Interviewer: The target is an antibiotic biosynthesis monooxygenase from Siphonobacter, or possibly one domain of it: MYPSMNSSDESHLIITIQSKPEHQTQIRELLLAQVDPIRREAGCLYYNLFQPTEDLHTFIILTGWATKEALDVHQSQPQAIRVVGQLTPLLARPIQSLSTRRLSENPV

The starting binder is a nanobody: QVQLVESGGGLVQAGGSLRLSCAASGFLFRFYSLGWYRQAPGKEREFVAAIRKIDGSTYYADSVKGRFTISRDNAKNTVYLQMNSLKPEDTAVYYCAVMAGAEGEELKRADYWGQGTQVTVSS

Predicted complex (target, then binder):
């Protein structure tokens, strides 16, 4: 059963990471290593990593946080800052983000 | 869709001031160092100023030190360039850029650019 949260306080992001062709394996490993530690952070509702089936150079992260403050704390972590710094020279473009609002209720 | 949109350019007399803005969207703005570059007609694009991610350290080309100030507002996803004591040689198209160097070297290369805003300084 998922916890009941006030959706107006939540922060949800769709993150798109597009690798240079020669760096996709390094990026995949780096991103996978972050999943479990991030899921354990206070306020993390979910953190899921995806790859389009027809595009091995793109990575998509769907992530939700209980409050703006929780997301801010996550983004201020030294590890988060270091990982983005390590990714940046390996990417075809800056890490894209789209802020979203949850419209549906969590499943029971 | 990464977007950088410059504004605030215009015509100004020598000795005057302008403030440029760069509105950013579609990427994790706070995690990137940002810069301003300029290109005068017939010249290569040149570095003007940069502001580092995280600590906000600033860097300036020698030709603009003491006259130009770069700043950023992470809440508004915006970077600014305050230009004072303008000279005719500051005439150029000014571009906002996302810096893409490795950690510790992020100011060496700009990978993504805005469309630019024209600054013209008359004597």
């Amino acid at each position: 059963m998922y916890p009941s949260m006030n959706s107006s306080d939540e922060s949800h992001l769709i993150i798109t990471i597009q690798s240079k062709p020669e760096h996709q394996t390094q990026i995949r490993e780096l991103l996978l290593a972050q999943v479990d530690p991030i899921r354990r952070e206070a306020g993390c509702l979910y953190y899921n990593l995806f790859q389009p089936t027809e595009d091995l150079h793109t990575f998509i992260i769907l992530t939700g946080w209980a409050t703006k403050e929780a997301l801010d704390v996550h983004q201020s972590q030294p590890q988060a800052i270091r990982v983005v710094g390590q990714l940046t020279p390996l990417l075809a473009r800056p890490i894209q983000s789209l802020s979203t609002r949850r419209l549906s209720e969590n499943p029971v | 869709q990464v977007q950088l949109v410059e504004s605030g350019g215009g015509l100004v007399q020598a000795g005057g001031s302008l403030r440029l803005s760069c509105a950013a969207s579609g990427f994790l703005f706070r995690f990137y160092s940002l810069g301003w570059y300029r290109q005068a007609p017939g010249k290569e694009r040149e570095f003007v100023a940069a502001i580092r991610k995280i600590d906000g350290s600033t860097y300036y080309a020698d030709s603009v030190k003491g006259r130009f100030t770069i700043s950023r507002d992470n809440a508004k996803n915006t970077v600014y360039l305050q230009m004072n004591s303008l000279k005719p040689e500051d005439t150029a198209v000014y571009y906002c850029a996302v810096m893409a160097g490795a950690e510790g070297e992020e100011l060496k290369r700009a990978d993504y650019w805005g469309q630019g805003t024209q600054v013209t300084v008359s004597s």

How does it sit?

Designer: Mostly on CDR1. Numbering each chain sequentially, the binder's Gly26 and Leu28 form backbone hydrogen bonds with the target's strand residues Ser97 and Ile95. Its Arg30, Phe31 and Ile54 meet a helical stretch, while Phe27, Tyr32, Val98 and Tyr112 gather around the target's Pro94. Every structure and binding change here is computed, and none is confirmed by measurement.

Interviewer: Each step alters the template, the best design so far. First comes isoleucine in place of Tyr32, which packs on the target's Thr88 and Pro94 and hydrogen-bonds to the Ile95 backbone. Is this variant a poorer binder than the template?

Designer: Yes, it is predicted to be far poorer, with no reliable pose. Isoleucine lacks the ring and hydroxyl, so it probably loses both the packing and the hydrogen bond.

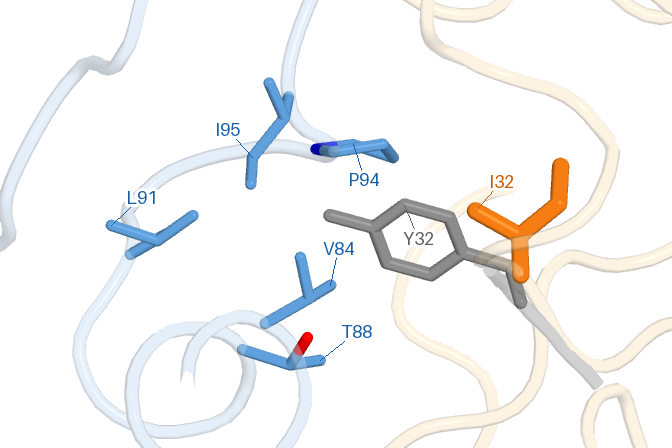
Isoleucine in place of Tyr32, laid onto the template's pose near Thr88, Pro94 and Ile95, with the old side chain gray, the new one orange and target residues blue. Each close-up shows one of several predicted models, with close polar atoms joined by dashes; the text goes by what most predictions agree on, which may be fewer bonds.

Interviewer: Rate methionine in place of Gly26, whose backbone bonds to the target's Ser97.

Designer: Very harmful, by the prediction, which yields no trustworthy complex. Glycine adopts backbone angles that most residues find awkward, so methionine may distort the loop where it meets the strand.

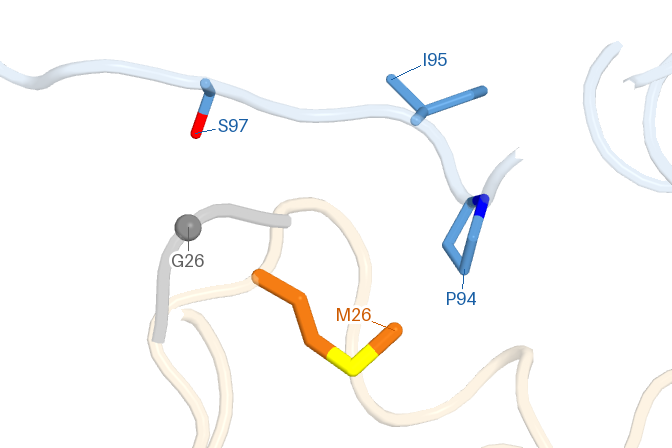
Methionine in place of Gly26, with the target's Pro94, Ile95 and Ser97.

Interviewer: Leu28 packs against the target's Ile95 and Ser97, besides its backbone bond. How does tryptophan in its place look for binding?

Designer: Poor; predicted binding deteriorates sharply, and the placement becomes uncertain. The large double ring may not fit while the backbones stay paired.

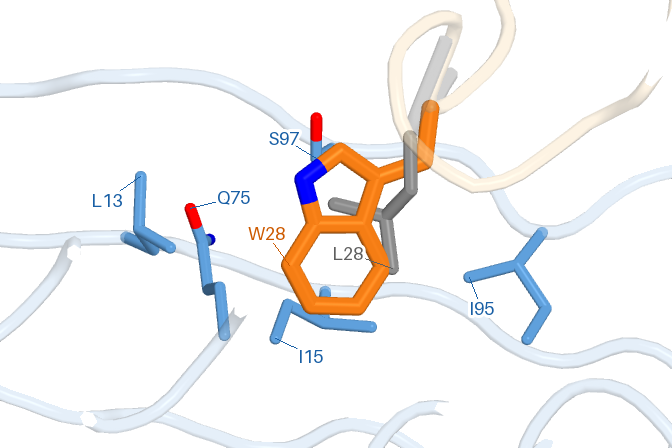
Tryptophan in place of Leu28, with the target's Leu13, Ile15, Ile95 and Ser97.

Interviewer: Arg30 lies against the target's Gln75 and hydrogen-bonds to Ser76. Should I expect asparagine in its place to boost binding?

Designer: No, expect about the same. The shorter asparagine only grazes Gln75, which suggests that arginine's contacts contribute little. The template stays.

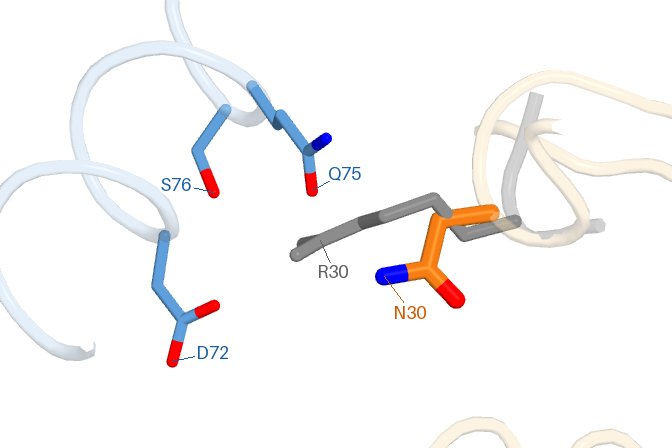
Asparagine in place of Arg30, with the target's Asp72, Gln75 and Ser76.

Interviewer: Now tryptophan in place of Gly26, arginine in place of Phe31 and glutamine in place of Glu103. Gly26 bonds to the target's strand, Phe31 packs on its Gln75, Ile81 and Val84, and Glu103 brushes its Arg82 and Gly85. Is this a poorer binder?

Designer: Yes, a much poorer one in the prediction, without a dependable pose. Bulk at 26 or charge against a largely nonpolar patch could be responsible, but the effects cannot be separated.

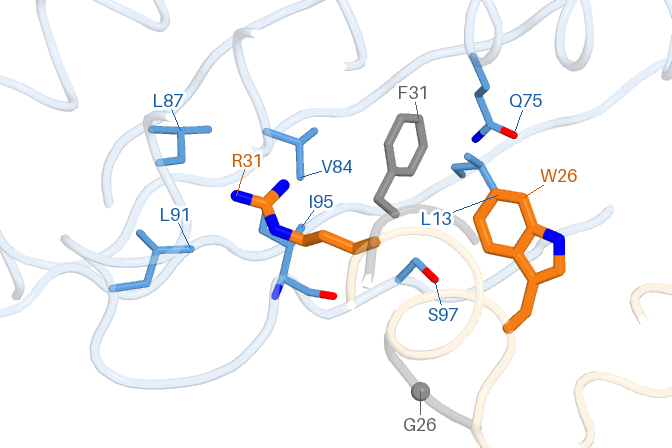
Arginine in place of Phe31 and tryptophan in place of Gly26, laid onto the template's pose near the target's Gln75, Val84, Ile95 and Ser97.

Interviewer: Rate histidine in place of Leu28, the residue lying on the target's Ile95 and Ser97.

Designer: Most likely very harmful; the modelled binder finds no settled position. Histidine is smaller than tryptophan, so I infer that the site favors leucine's shape and nonpolar character over a flat ring.

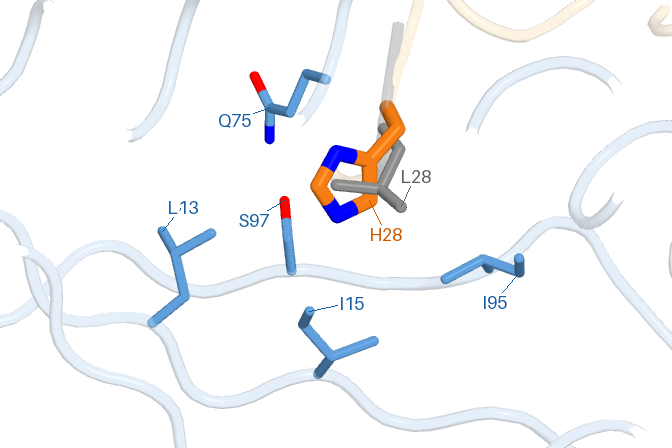
Histidine in place of Leu28, with the target's Ile15, Ile95 and Ser97.

Interviewer: Take valine in place of that same Leu28, plus tryptophan in place of Arg109, which sits near a like charge, the target's Lys20. How does the pair look?

Designer: Poor, with a steep predicted decline and no credible pose. Valine may be too short to reproduce leucine's packing, though the tryptophan could also be at fault.

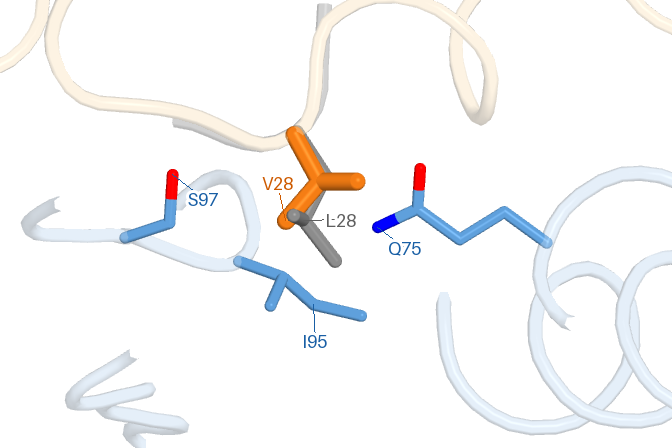
Valine in place of Leu28, with the target's Gln75, Ile95 and Ser97.

Interviewer: Next are glycine in place of Arg30, alanine in place of Ser33 and serine in place of Gly101. Arg30 meets the target's Gln75 and Ser76, Ser33 has no lasting contact, and Gly101 skims its Thr88 and Pro89. Should I expect a boost?

Designer: No, expect a large decline, with the pose unresolved. Since asparagine is tolerated at 30, lost arginine contacts hardly explain it. Altered loop shape or flexibility might.

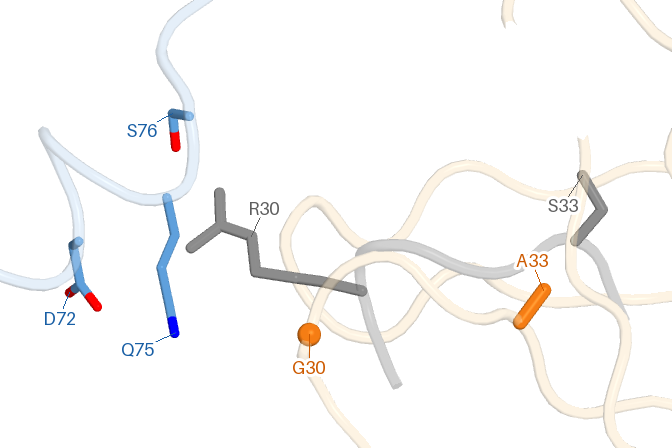
Glycine in place of Arg30 and alanine in place of Ser33, with the target's Asp72, Gln75 and Ser76.

Interviewer: Consider asparagine in place of Gly26, arginine in place of Tyr32 and glutamine in place of Glu103. That involves the bond to the target's Ser97, the ring on its Thr88 and Pro94, and a glancing helix contact. Is the variant poorer?

Designer: Yes, far poorer as computed, and it cannot be placed with confidence. Losing the tyrosine is my main suspect, given the isoleucine result, but this step does not isolate it.

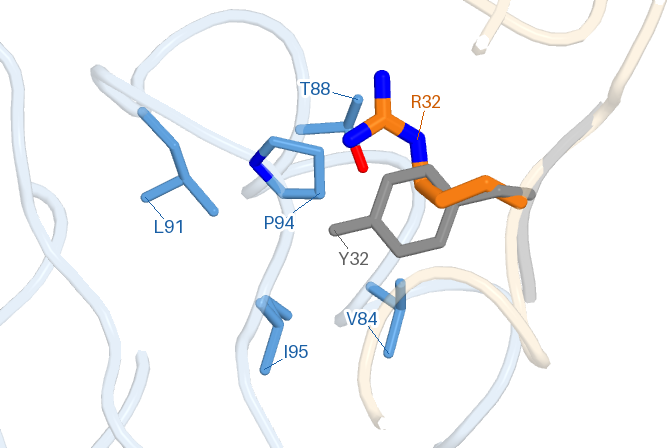
Arginine in place of Tyr32, laid onto the template's pose near the target's Thr88, Pro94 and Ile95.

Interviewer: Rate methionine in place of Leu34, proline in place of Lys53 and methionine in place of Ala100. Leu34 makes no steady contact, Lys53 just reaches the target's Gly85, and Ala100 grazes its Thr88 and Pro89.

Designer: Beneficial, the prediction says, and all three enter the template. Met100 packs on the target's Arg93 and Pro94, while Met34 and Pro53 make no stable contact. The longer nonpolar side chain at 100 plausibly helps, though the others may shape the loops.

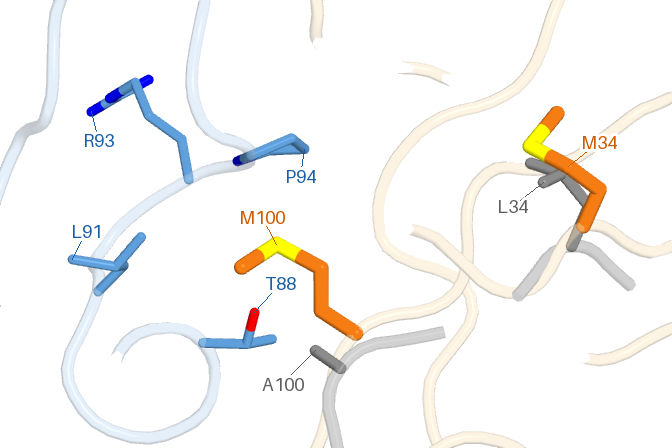
Methionine in place of both Ala100 and Leu34, with the target's Thr88, Leu91, Arg93 and Pro94.

Interviewer: How about glutamate in place of that Met100, giving up its packing, with proline in place of Lys108, which has no steady contact?

Designer: Unremarkable, with predicted binding about unchanged, so neither is kept. Glu100 only brushes the target's Arg93 and Pro94, and Pro108 stays clear. That cautions against crediting methionine's packing alone for the previous gain.

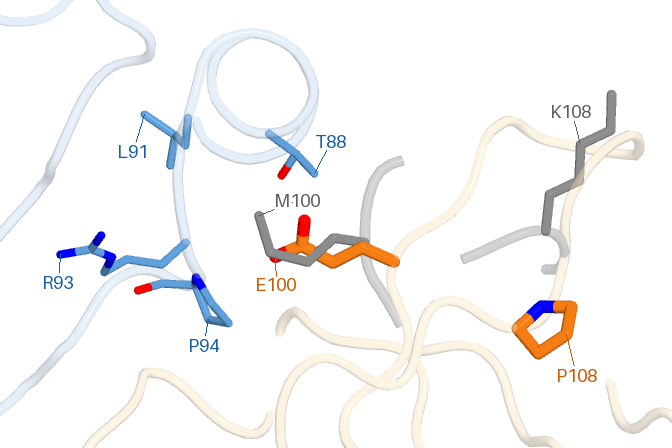
Glutamate in place of Met100 and proline in place of Lys108, with the target's Arg93 and Pro94.

Interviewer: Should I expect a boost from asparagine in place of Gly26 by itself, at the backbone bond to the target's Ser97?

Designer: No, expect no real change, and the template stands. The bond survives, and the binder's Tyr32 and Val98 pick up packing on Ile95 and Pro94 respectively. Asparagine accepts glycine-like backbone angles unusually well, which may be why it is tolerated where methionine is not.

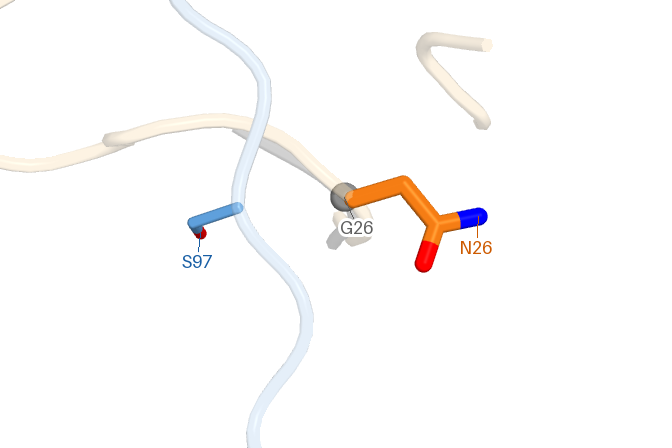
Asparagine in place of Gly26, with the target's Ser97.

Interviewer: Now leucine in place of Ile54, which rests on the target's Ile81, and glutamate in place of Tyr112, which rests on its Arg93 and Pro94. Is this a poorer binder?

Designer: No, it is predicted to be better, and both are carried forward. Leu54 keeps the Ile81 contact. Glu112 forms a salt bridge with Arg93 and still packs on Pro94, where the binder's Val98 also gains contact. The charge pairing is the likeliest reason, though neither substitution is seen alone.

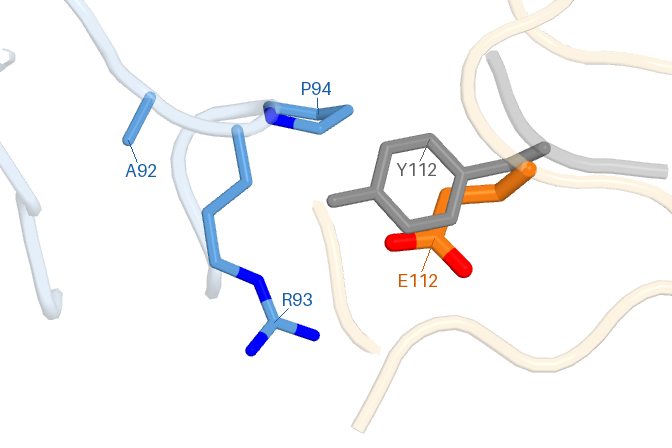
Glutamate in place of Tyr112, with the target's Ala92, Arg93 and Pro94.

Interviewer: Rate arginine in place of Leu28 and serine in place of Arg30. Leu28 still lies on the target's strand, and Arg30 now makes a salt bridge with its Asp72 and hydrogen bonds with Gln75 and Ser76.

Designer: Most likely severely harmful, with no convincing modelled pose. A charge at the nonpolar Leu28 site seems the stronger suspect, although losing Arg30's bonds may contribute.

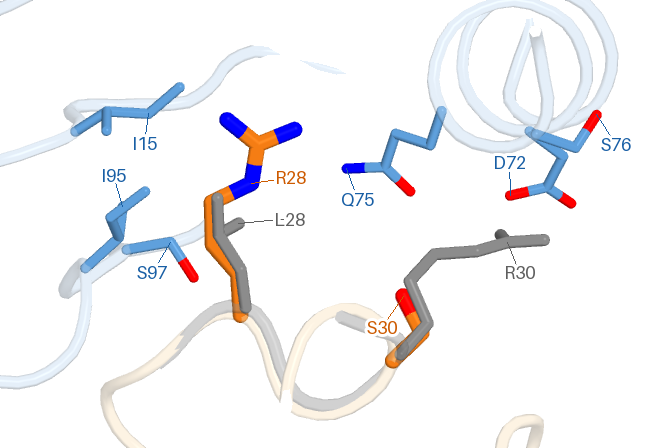
Arginine in place of Leu28 and serine in place of Arg30, with the target's Asp72, Gln75, Ser76, Ile95 and Ser97.

Interviewer: Next, lysine in place of Leu28, leucine in place of Phe31 and phenylalanine in place of Tyr32. Leu28 holds the target's strand, Phe31 covers its Gln75, Ala80, Ile81 and Val84, and Tyr32 hydrogen-bonds to Thr88 and the Ile95 backbone. How does that look?

Designer: Poor; computed binding falls a long way and the pose is undetermined. Added charge at 28, a lost ring at 31 or a missing hydroxyl at 32 could each account for it.

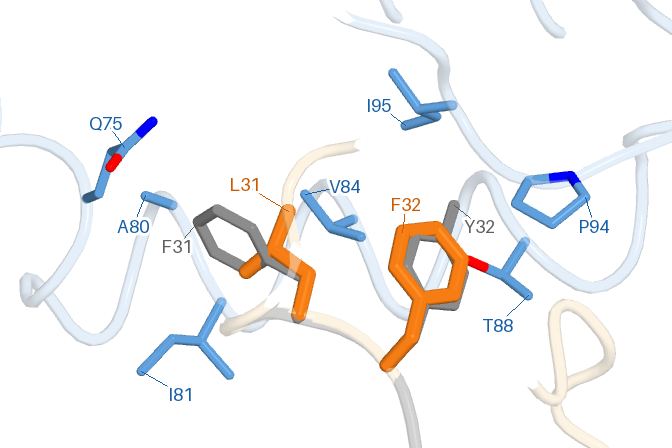
Leucine in place of Phe31 and phenylalanine in place of Tyr32, laid onto the template's pose near the target's Ile81, Val84, Thr88 and Ile95.

Interviewer: Take phenylalanine in place of Arg30, phenylalanine in place of Leu107 and lysine in place of Arg109. Only Arg30 has steady contacts, with the target's Asp72, Gln75 and Ser76. Should I expect a boost?

Designer: No, expect roughly equal binding, so none is kept. Phe30 lies against Gln75 and Ser76, and the other two remain out of contact. Either the salt bridge matters little or the ring's packing compensates.

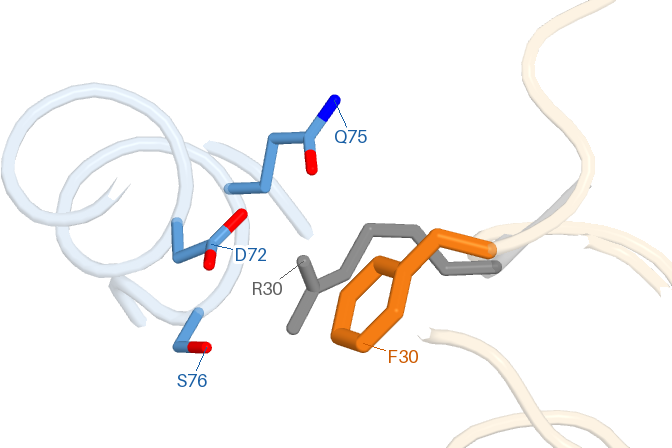
Phenylalanine in place of Arg30, with the target's Asp72, Gln75 and Ser76.

Interviewer: With tyrosine in place of Phe31, the ring on the target's Gln75, Ala80, Ile81 and Val84, is the binder poorer?

Designer: No, it is predicted to be equivalent, and Phe31 stays. Tyrosine keeps the packing, except on Ala80, and hydrogen-bonds to the Gln75 backbone. That bond may merely repay the cost of taking the hydroxyl out of water.

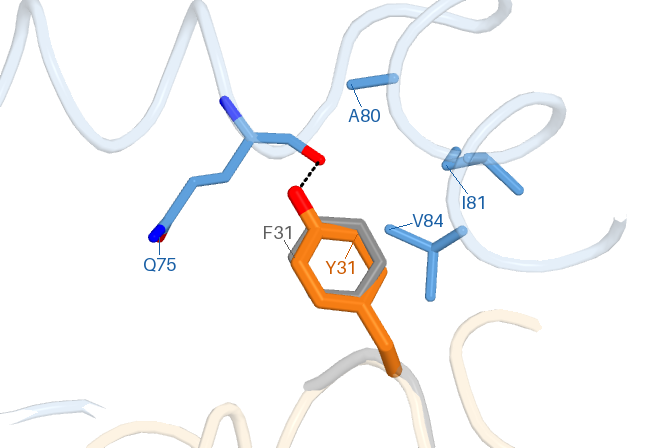
Tyrosine in place of Phe31, with the target's Gln75, Ala80, Ile81 and Val84.

Interviewer: Rate isoleucine in place of Met99, which has no steady contact with the target.

Designer: Beneficial, according to the prediction, and it joins the template. Ile99 makes no steady contact either, so contacts do not explain the gain. Its branched side chain might stiffen CDR3 between Val98 and Met100.

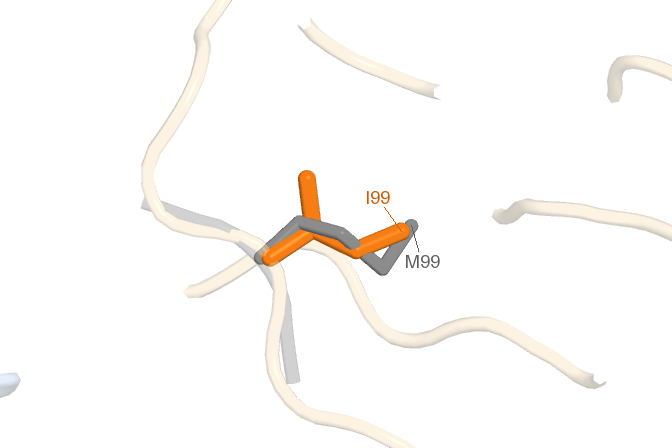
Isoleucine in place of Met99, with no target residue close enough to draw.

Interviewer: Which design is best overall?

Designer: That last one, carrying Met34, Pro53, Leu54, Ile99, Met100 and Glu112. It is predicted to bind far better than the start, with a confidently modelled interface: QVQLVESGGGLVQAGGSLRLSCAASGFLFRFYSMGWYRQAPGKEREFVAAIRPLDGSTYYADSVKGRFTISRDNAKNTVYLQMNSLKPEDTAVYYCAVIMGAEGEELKRADEWGQGTQVTVSS

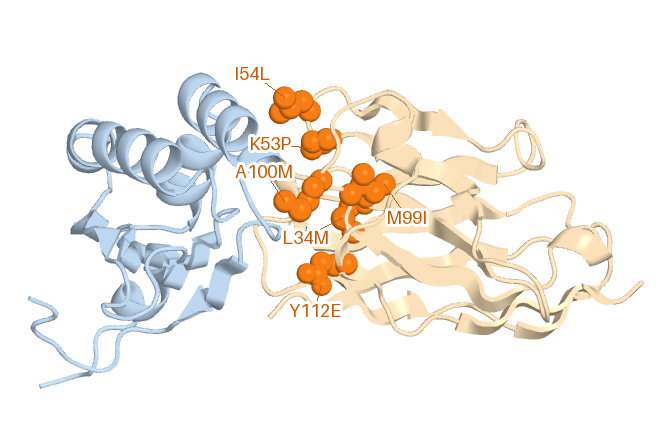
The final complex, with the target pale blue, the binder pale orange and side chains that differ from the start as orange spheres.

Interviewer: What does this target want from a binder?

Designer: The predictions favor a CDR1 backbone paired with the target's Ile95 and Ser97, with glycine or asparagine at binder position 26 and leucine at 28. They favor an aromatic ring at 31 against the target's Ile81 and Val84, and tyrosine at 32 to pack on Pro94 and hydrogen-bond beside it. Position 30 is more forgiving, accepting arginine, asparagine or phenylalanine.

Outside that core, the predicted gains come with an acidic residue at 112 facing the target's Arg93, leucine at 54 on its Ile81, and methionine at 100 beside its Pro94, although these arrive in combinations. Isoleucine at 99 appears to help indirectly. The predictions argue against long or bulky side chains at 26 and against replacing Leu28 or Tyr32, and every variant that adds positive charge at 28, 31 or 32 fares much worse.